# Mutating a nanobody against flagellar protein FliT

The target is flagellar protein FliT from Betaproteobacteria.

Target sequence: MNSFEIITIYEAILATTGQMLKAVQSADWENLIVLERECGRLTKILIINDESKMLSGELRQRKVEIIRQILADDAEIRTLTQPWMVQLQNILSNTVTNVGYFRHRTRQ

Starting nanobody, numbered sequentially along the chain: EVQLVESGGGLVQAGGSLRLSCVASGITLNTSYMAWYRQPPGNERDWVATIGLRSTYYADSVKGRFTVSRDNAKNTLYLQMNSLEPEDTATYYCWDLIRQIWGQGTLVTVSS

Here is the predicted structure of the unmutated complex.
């Protein structure tokens, strides 16, 4: 995978985090889960193919800018979901925490 | 199963134009992250161009002569090749960056 293809995968991740932010803002949680899986798939492609590639000056600057934007989207997504997740956990954990360990299709 | 099928290759005179197509099947995504590669006779595959959602990148040897575009409704990627030269003679492949799959290729022969 060459430098231009690597930067294209970074652009794909940024597009996906932008869609995730829109999903959070519209409370489209099912779409958010799908998009998170897509983002994970794209990240795996980078890990396999971009471990030590040195980018040229312009592409390196573009990569740094894309990463900054991805991190900004991620931070905003976390801010918008954290209160909702805590609220949901409180409702569910008055039932689920008393059972102790049951976690269906979610992280424990 | 996802498949990529190239078409539109053939024999063309130097200075001529040709449009290649790559039809994707087994996917319904609105966006694709794709590339064109070419393999000259007896040589390795060389990168030609990469297209993403908002950006397109070209090899220096084809810049200004080749244009990548897509039609998402038809699940089709295009390579418009203008001002063709004999060194453009190759088998042209499309490549899906996300799924890591190759097409079967289409032969382009540019005669002098």
């Amino acid at each position: 995978m060459n430098s231009f293809e690597i930067i294209t995968i970074y652009e794909a991740i940024l597009a996906t985090t932008g869609q995730m932010l829109k999903a959070v803002q519209s409370a489209d949680w099912e779409n958010l889960i799908v998009l998170e899986r897509e983002c994970g798939r794209l990240t795996k492609i980078l890990i396999i193919n971009d471990e030590s590639k040195m980018l040229s000056g312009e592409l390196r600057q573009r990569k740094v800018e894309i990463i900054r934007q991805i991190l900004a989207d991620d931070a905003e997504i976390r801010t918008l979901t954290q209160p909702w997740m805590v609220q949901l956990q409180n409702i569910l954990s008055n039932t689920v925490t008393n059972v102790g360990y049951f976690r269906h299709r979610t992280r424990q | 199963e996802v498949q990529l099928v190239e078409s539109g290759g053939g024999l063309v005179q130097a200075g001529g134009s040709l449009r290649l197509s790559c039809v994707a099947s087994g996917i319904t995504l609105n966006t694709s992250y794709m590339a064109w590669y070419r393999q000259p006779p007896g040589n390795e595959r060389d990168w030609v161009a990469t297209i993403g959602l908002r950006s397109t990148y070209y090899a220096d040897s084809v810049k200004g002569r080749f244009t990548v575009s897509r039609d998402n409704a038809k699940n089709t990627l295009y390579l418009q090749m203008n001002s063709l030269e004999p060194e453009d003679t190759a088998t042209y492949y499309c490549w899906d960056l996300i799924r890591q799959i190759w097409g079967q290729g289409t032969l382009v022969t540019v005669s002098s």

All structures and binding effects here are computed predictions, and none was measured.

## Round 1: Leu53→Glu, Ile98→Val

Q: Verdict on Leu53→Glu with Ile98→Val?

A: Predicted to be beneficial. In the binder's CDR3, the smaller Val98 still rests against target Leu42 and adds a backbone hydrogen bond to Arg41. In CDR2, Glu53 only grazes target Ala15, as leucine did. The new bond may explain the gain, though neither mutation is tested alone. Both carry forward into the incumbent, the best design so far.

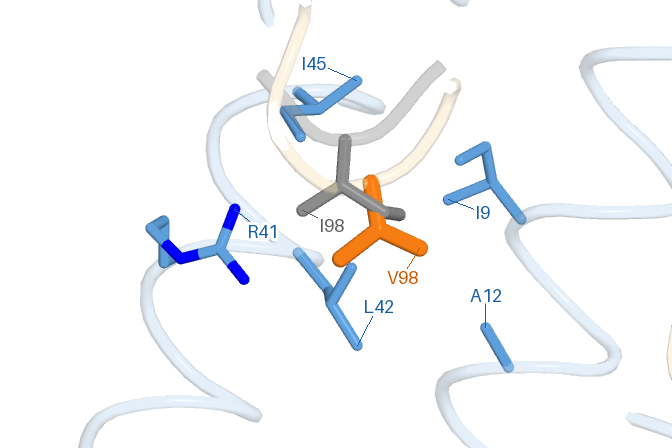
Ile98→Val near target Arg41 and Leu42, with the old side chain gray, the new one orange and target residues blue. In every panel, a dashed line is a polar contact in that particular model; the text goes by what most predictions agree on, which may be fewer bonds.

## Round 2: Gly52→Leu, Tyr57→Lys, Leu97→Phe, Val98→Ile

Q: Is binding lost with Gly52→Leu, Tyr57→Lys, Leu97→Phe and Val98→Ile?

A: Yes, predicted binding declines sharply, and no reliable complex emerges. Binder Gly52 lies just beside target Thr8 and Glu11, where leucine may not fit. Lysine also removes the ring that met target Phe4, while both CDR3 contacts change shape. The blame cannot be divided, and the incumbent stays.

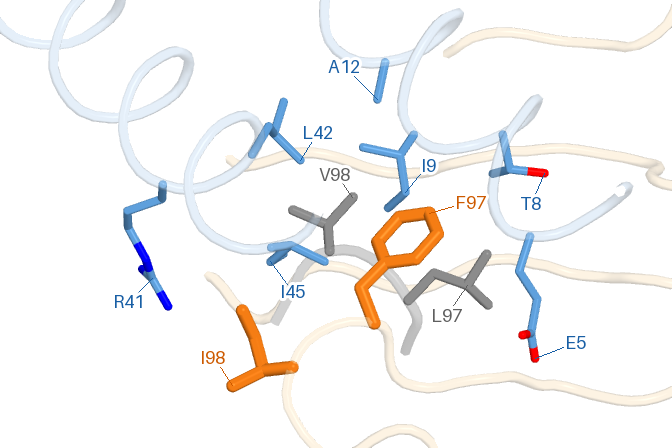
Leu97→Phe and Val98→Ile, with target Glu5, Thr8, Ile9, Arg41 and Leu42.

## Round 3: Ser32→Asp, Tyr57→His

Q: How would Ser32→Asp and Tyr57→His change the binder's engagement with the target?

A: They weaken predicted engagement. Binder position 32, in CDR1, has no stable contact either way. His57 still meets target Phe4, and binder Tyr33 even picks up Glu11, so the contacts don't explain the decline. Histidine's smaller, more polar ring may suit phenylalanine less well. Neither mutation is kept.

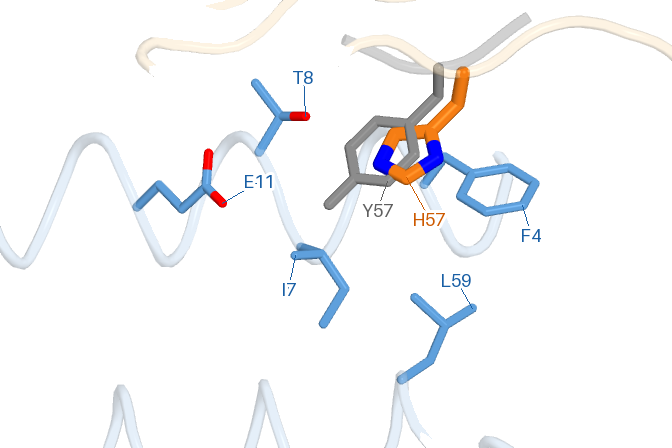
Tyr57→His beside target Phe4, Ile7 and Leu59.

## Round 4: Thr31→Tyr, Tyr33→Asn, Thr50→Tyr, Tyr57→Met

Q: Weaker or stronger: the binder with Thr31→Tyr, Tyr33→Asn, Thr50→Tyr and Tyr57→Met?

A: Much weaker in the prediction, with no trustworthy placement on FliT. The binder gives up two rings, Tyr33 against target Thr8 and Ala12, and Tyr57 against Phe4. A bulky tyrosine also replaces the compact Thr50 next to target Glu5 and Thr8, while Thr31 had no stable contact to lose. Lost packing and crowding are both plausible, and the set is dropped.

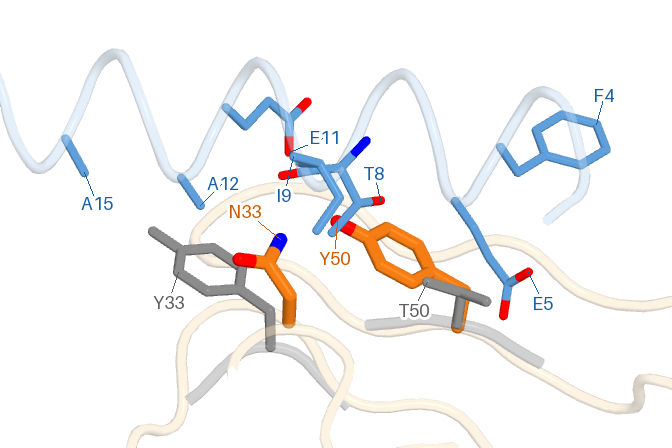
Tyr33→Asn and Thr50→Tyr, overlaid on the incumbent's pose near target Glu5, Thr8 and Ala12.

## Round 5: Tyr57→Gly, Leu97→Tyr

Q: Predict the consequence of Tyr57→Gly and Leu97→Tyr for target engagement.

A: Probably weaker engagement. Binder Tyr97 keeps leucine's contacts with target Glu5, Thr8 and Ile9 and adds a hydrogen bond to Glu5. But Gly57 hardly reaches Phe4, and binder Val98 loses both Arg41 and Leu42. Those losses seem to outweigh the new bond and some extra packing by binder Tyr33 and Trp47. The incumbent holds.

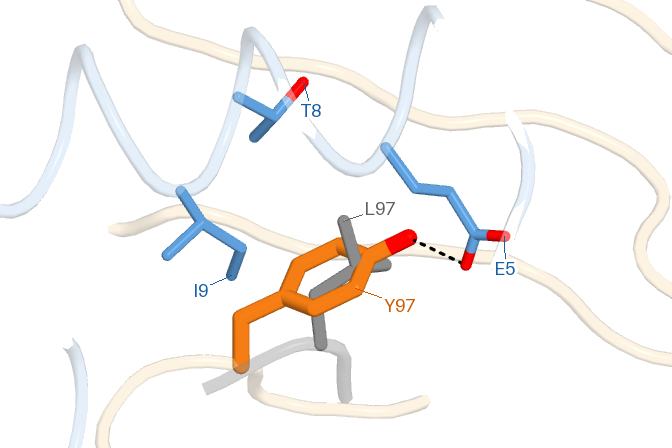
Leu97→Tyr against target Glu5, Thr8 and Ile9.

## Round 6: Gly52→Thr, Ser55→Lys

Q: Before Gly52→Thr and Ser55→Lys go on the order sheet, do they hurt binding?

A: Yes, predicted binding suffers badly, and the complex becomes uncertain. Binder Ser55 was hydrogen-bonded to target Glu11. Lysine could pair with that acid in principle, but it is far longer than serine, and a branched threonine at 52 may crowd the same stretch of helix. Both are discarded.

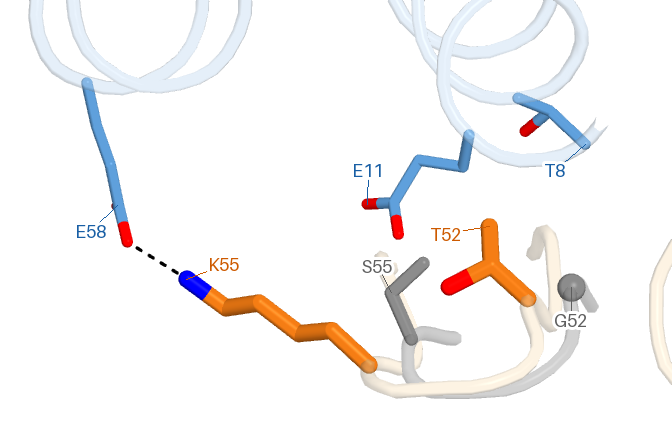
Gly52→Thr and Ser55→Lys, with target Thr8, Glu11 and Glu58.

## Round 7: Thr50→Asn, Ile51→Val, Tyr57→Trp, Leu97→Ile

Q: Verdict on Thr50→Asn, Ile51→Val, Tyr57→Trp and Leu97→Ile?

A: Beneficial, as modelled. Binder Thr50 simply leaned on target Glu5 and Thr8, whereas the Asn50 amide hydrogen-bonds to Thr8 and the backbone of Glu5, and the residue also meets Phe4. Trp57's larger ring spans target Phe4 and Leu59. Val51 and Ile97 keep their predecessors' contacts.

Nearby, the binder's hydrogen bond to target Glu11 passes from Ser55 to a backbone bond involving Glu53, and binder Arg54 settles against target Arg62. All four mutations join the incumbent, with the credit shared.

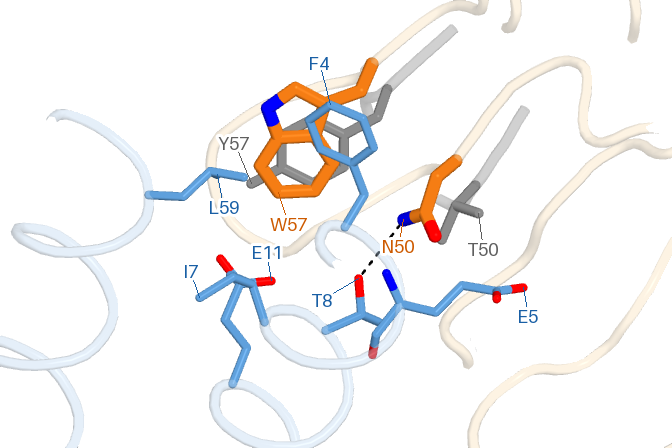
Tyr57→Trp and Thr50→Asn among target Phe4, Glu5, Thr8 and Leu59.

## Round 8: Asn50→Thr, Val51→Ile

Q: Is binding lost with Asn50→Thr and Val51→Ile?

A: Yes, predicted binding declines. Undoing these two mutations removes both of position 50's hydrogen bonds and its contact with target Phe4. Binder Trp95 also trades its hydrogen bond to target Glu5 for packing on Met1 and Glu5. Since position 51 only skims Thr8 in either form, Asn50 is probably the more valuable of the pair. The incumbent retains both Asn50 and Val51.

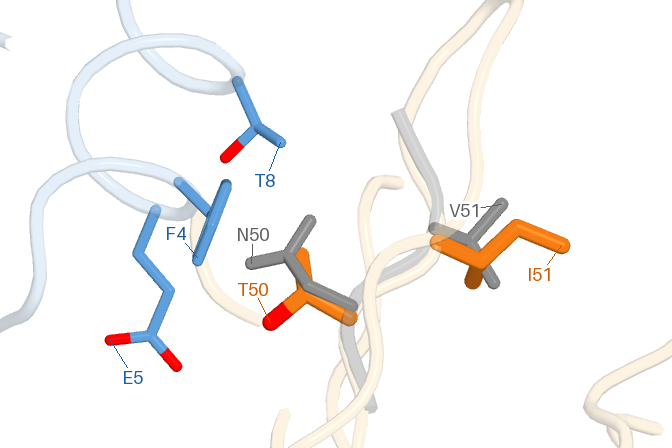
Asn50→Thr and Val51→Ile near target Phe4, Glu5 and Thr8.

## Round 9: Glu53→Pro, Ile97→Thr

Q: How would Glu53→Pro and Ile97→Thr change engagement?

A: They are predicted to weaken it greatly, leaving no convincing bound arrangement. Proline restricts the backbone and lacks an amide hydrogen, which could disturb the backbone bond between binder position 53 and target Glu11. Threonine offers less hydrocarbon than Ile97 to target Glu5, Thr8 and Ile9. Either could matter, and neither is kept.

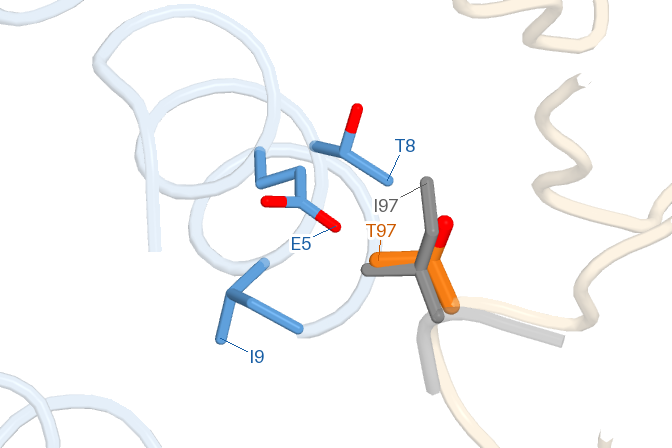
Ile97→Thr facing target Glu5, Thr8 and Ile9.

## Round 10: Tyr33→Met, Asn50→Leu

Q: Weaker or stronger: the binder with Tyr33→Met and Asn50→Leu?

A: Far weaker by prediction, with no dependable docking. Leucine is about asparagine's size, but its side chain cannot make hydrogen bonds to target Thr8 or the Glu5 backbone. Flexible methionine may also be a poor substitute for the flat Tyr33 ring across target Thr8, Glu11 and Ala12. The incumbent stands.

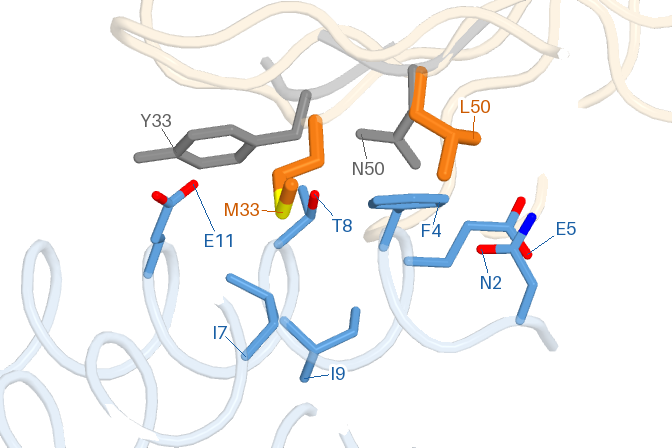
Tyr33→Met and Asn50→Leu, superposed on the incumbent's pose near target Phe4, Glu5, Thr8 and Glu11.

## Round 11: Tyr33→Glu, Asn50→Lys

Q: Predict the consequence of Tyr33→Glu and Asn50→Lys.

A: Probably weaker engagement. Binder Lys50 still touches target Phe4 and hydrogen-bonds to Thr8, but misses the Glu5 backbone. Glu33 only brushes Thr8, and binder Glu53 lets go of target Glu11, perhaps because another acid nearby is unwelcome. Lysine seems a partial stand-in for asparagine, and the pair is set aside.

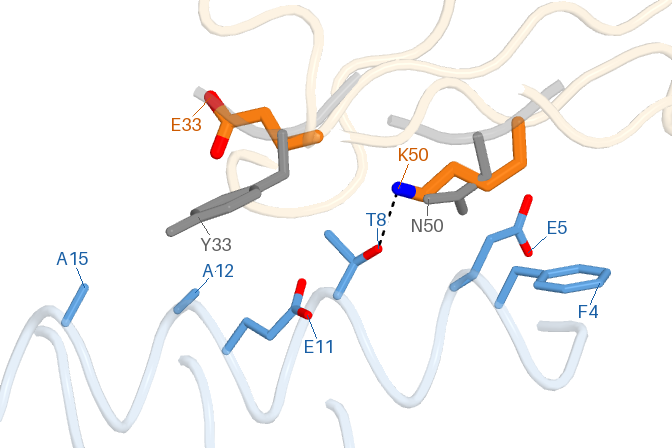
Asn50→Lys and Tyr33→Glu, with target Phe4, Glu5, Thr8, Glu11 and Ala12.

## Round 12: Tyr33→Phe, Ala35→Leu, Asn50→Arg, Ile97→Leu

Q: Before ordering Tyr33→Phe, Ala35→Leu, Asn50→Arg and Ile97→Leu, should we expect them to hurt binding?

A: Yes, predicted binding suffers heavily, and the binder's position is unresolved. Phe33 keeps a ring, and Leu97 served in earlier incumbents. Suspicion therefore leans toward binder positions 35 and 50, where larger side chains both arrive close to target Glu5, although nothing isolates them. None carries forward.

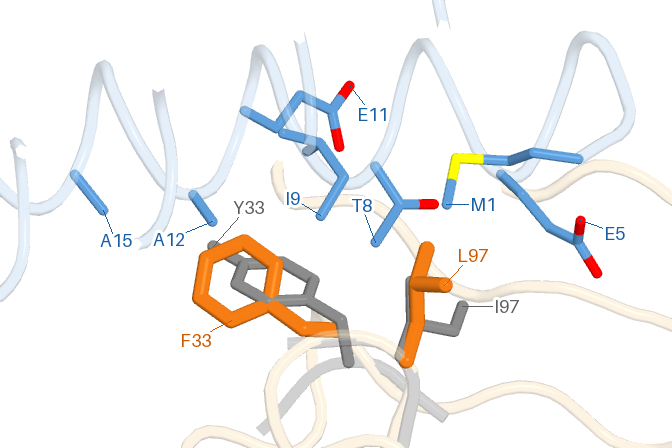
Tyr33→Phe and Ile97→Leu along target Glu5, Thr8, Ile9 and Ala12.

## Round 13: Tyr33→Leu, Val98→Gly

Q: Verdict on Tyr33→Leu with Val98→Gly?

A: Strongly detrimental in the model, which finds no credible complex. Leucine likely covers target Thr8, Glu11 and Ala12 less well than tyrosine. Glycine could still make a backbone bond to target Arg41, but has no side chain for Leu42 and may loosen CDR3. The incumbent is unchanged.

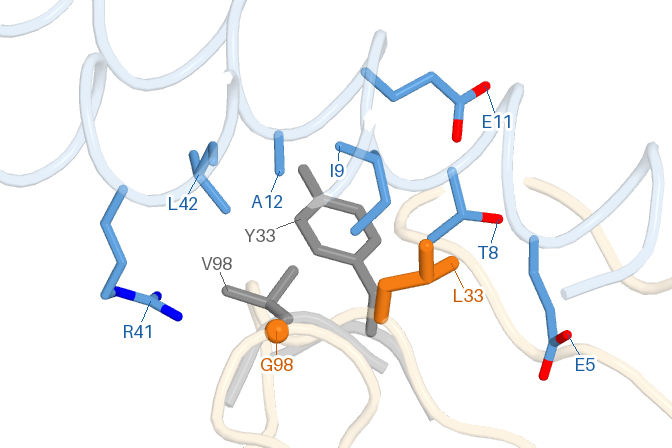
Tyr33→Leu and Val98→Gly, placed on the incumbent's pose with target Thr8, Ala12, Arg41 and Leu42.

## Round 14: Ala35→Lys, Arg54→Gln, Ile97→Met, Gln100→Trp

Q: Is binding lost with Ala35→Lys, Arg54→Gln, Ile97→Met and Gln100→Trp?

A: Yes, predicted binding falls steeply, with no secure pose. Gln54 would remove a like-charge pairing with target Arg62, but any benefit is hidden. Binder Lys35 may be too long for the space beside target Glu5, while Met97 and Trp100 reshape the CDR3 surface that met Ile9 and Ile45. All four are dropped.

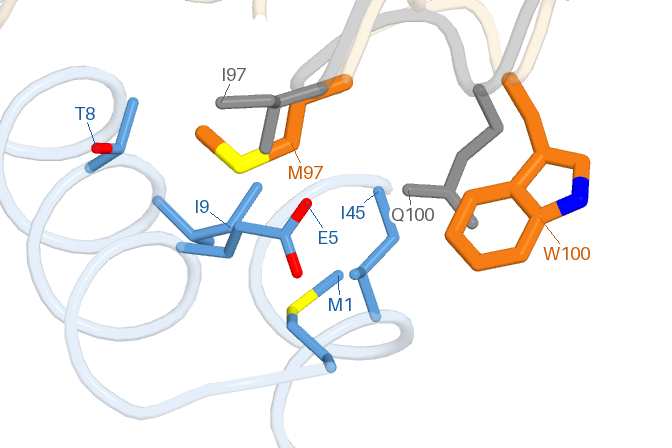
Ile97→Met and Gln100→Trp, overlaid on the incumbent's pose near target Glu5, Ile9 and Ile45.

## Round 15: Val51→Gln, Gly52→Asn, Glu53→Asn, Trp95→Ala

Q: How would Val51→Gln, Gly52→Asn, Glu53→Asn and Trp95→Ala change engagement?

A: They greatly weaken predicted engagement. Binder Asn52 gains a hydrogen bond to target Glu11, but Gln51 and Asn53 make no lasting contact, and Ala95 cannot supply tryptophan's bond to Glu5. Binder Arg54 and Trp57 also slip off target Arg62 and Leu59, suggesting that CDR2 has shifted. The incumbent remains.

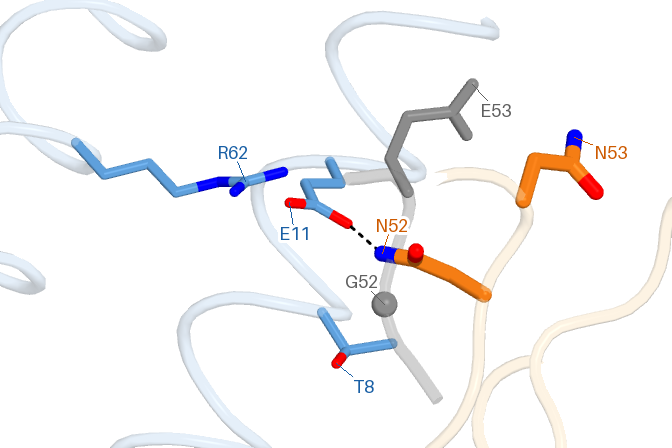
Gly52→Asn and Glu53→Asn, with target Thr8, Glu11 and Arg62.

## Round 16: Thr31→Leu, Ser32→Lys

Q: Weaker or stronger: the binder with Thr31→Leu and Ser32→Lys?

A: Predicted to be stronger. Neither CDR1 position contacts FliT consistently before or after, and binder Trp57 actually loses target Leu59, so the contacts offer no explanation. An indirect effect on loop shape or charge is possible. Both mutations are kept.

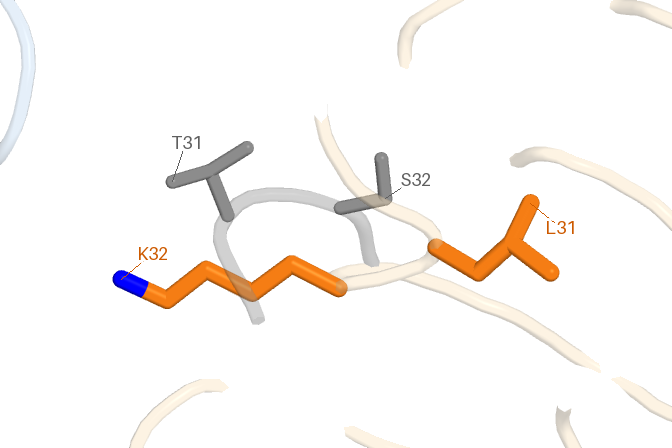
Ser32→Lys and Thr31→Leu, with no target residue close enough to be drawn.

## The best design

The round 16 design is the best overall, with a confidently modelled interface and much better predicted binding than the start. It carries Thr31→Leu, Ser32→Lys, Thr50→Asn, Ile51→Val, Leu53→Glu, Tyr57→Trp, Leu97→Ile and Ile98→Val.

Final sequence: EVQLVESGGGLVQAGGSLRLSCVASGITLNLKYMAWYRQPPGNERDWVANVGERSTWYADSVKGRFTVSRDNAKNTLYLQMNSLEPEDTATYYCWDIVRQIWGQGTLVTVSS

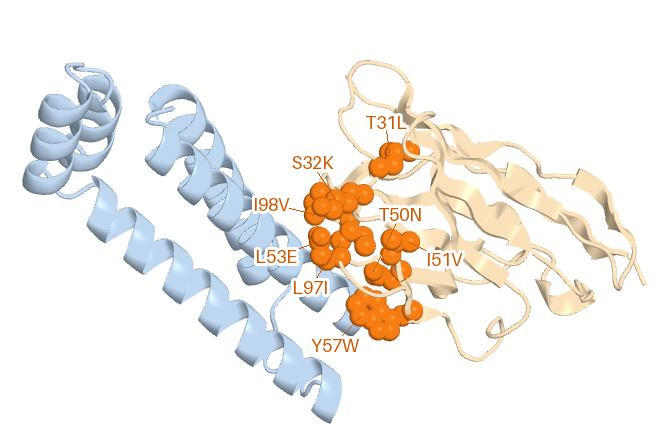
The whole final complex, with FliT pale blue, the binder pale orange and side chains that differ from the start as orange spheres.

## What FliT wants from a binder

The predictions favor a close fit along FliT's first helix, from Phe4 to Ala12. Target Phe4 is best served by large aromatics, binder Trp47 and Trp57. Target Glu5 and Thr8 suit hydrogen-bond partners: framework Tyr37 and CDR3 Trp95 for the acid, and a compact Asn50 linking its backbone to Thr8. Binder Tyr33 lies across Thr8 and Ala12, and Glu53 holds Glu11 through packing and a backbone bond.

In CDR3, the predictions favor branched hydrocarbon side chains, Ile97 against target Ile9 and Val98 against Leu42. Val98's backbone bond to Arg41 and Gln100's contact with Ile45 extend the interface onto another helix.

They disfavor replacing binder Tyr33, enlarging Ala35 or Gly52, putting a long or bulky residue at 50, and giving up a large ring at 57. Each of those lessons comes from combined mutations, so it is an inference. An added hydrogen bond is also no guarantee of a predicted gain when packing is lost elsewhere.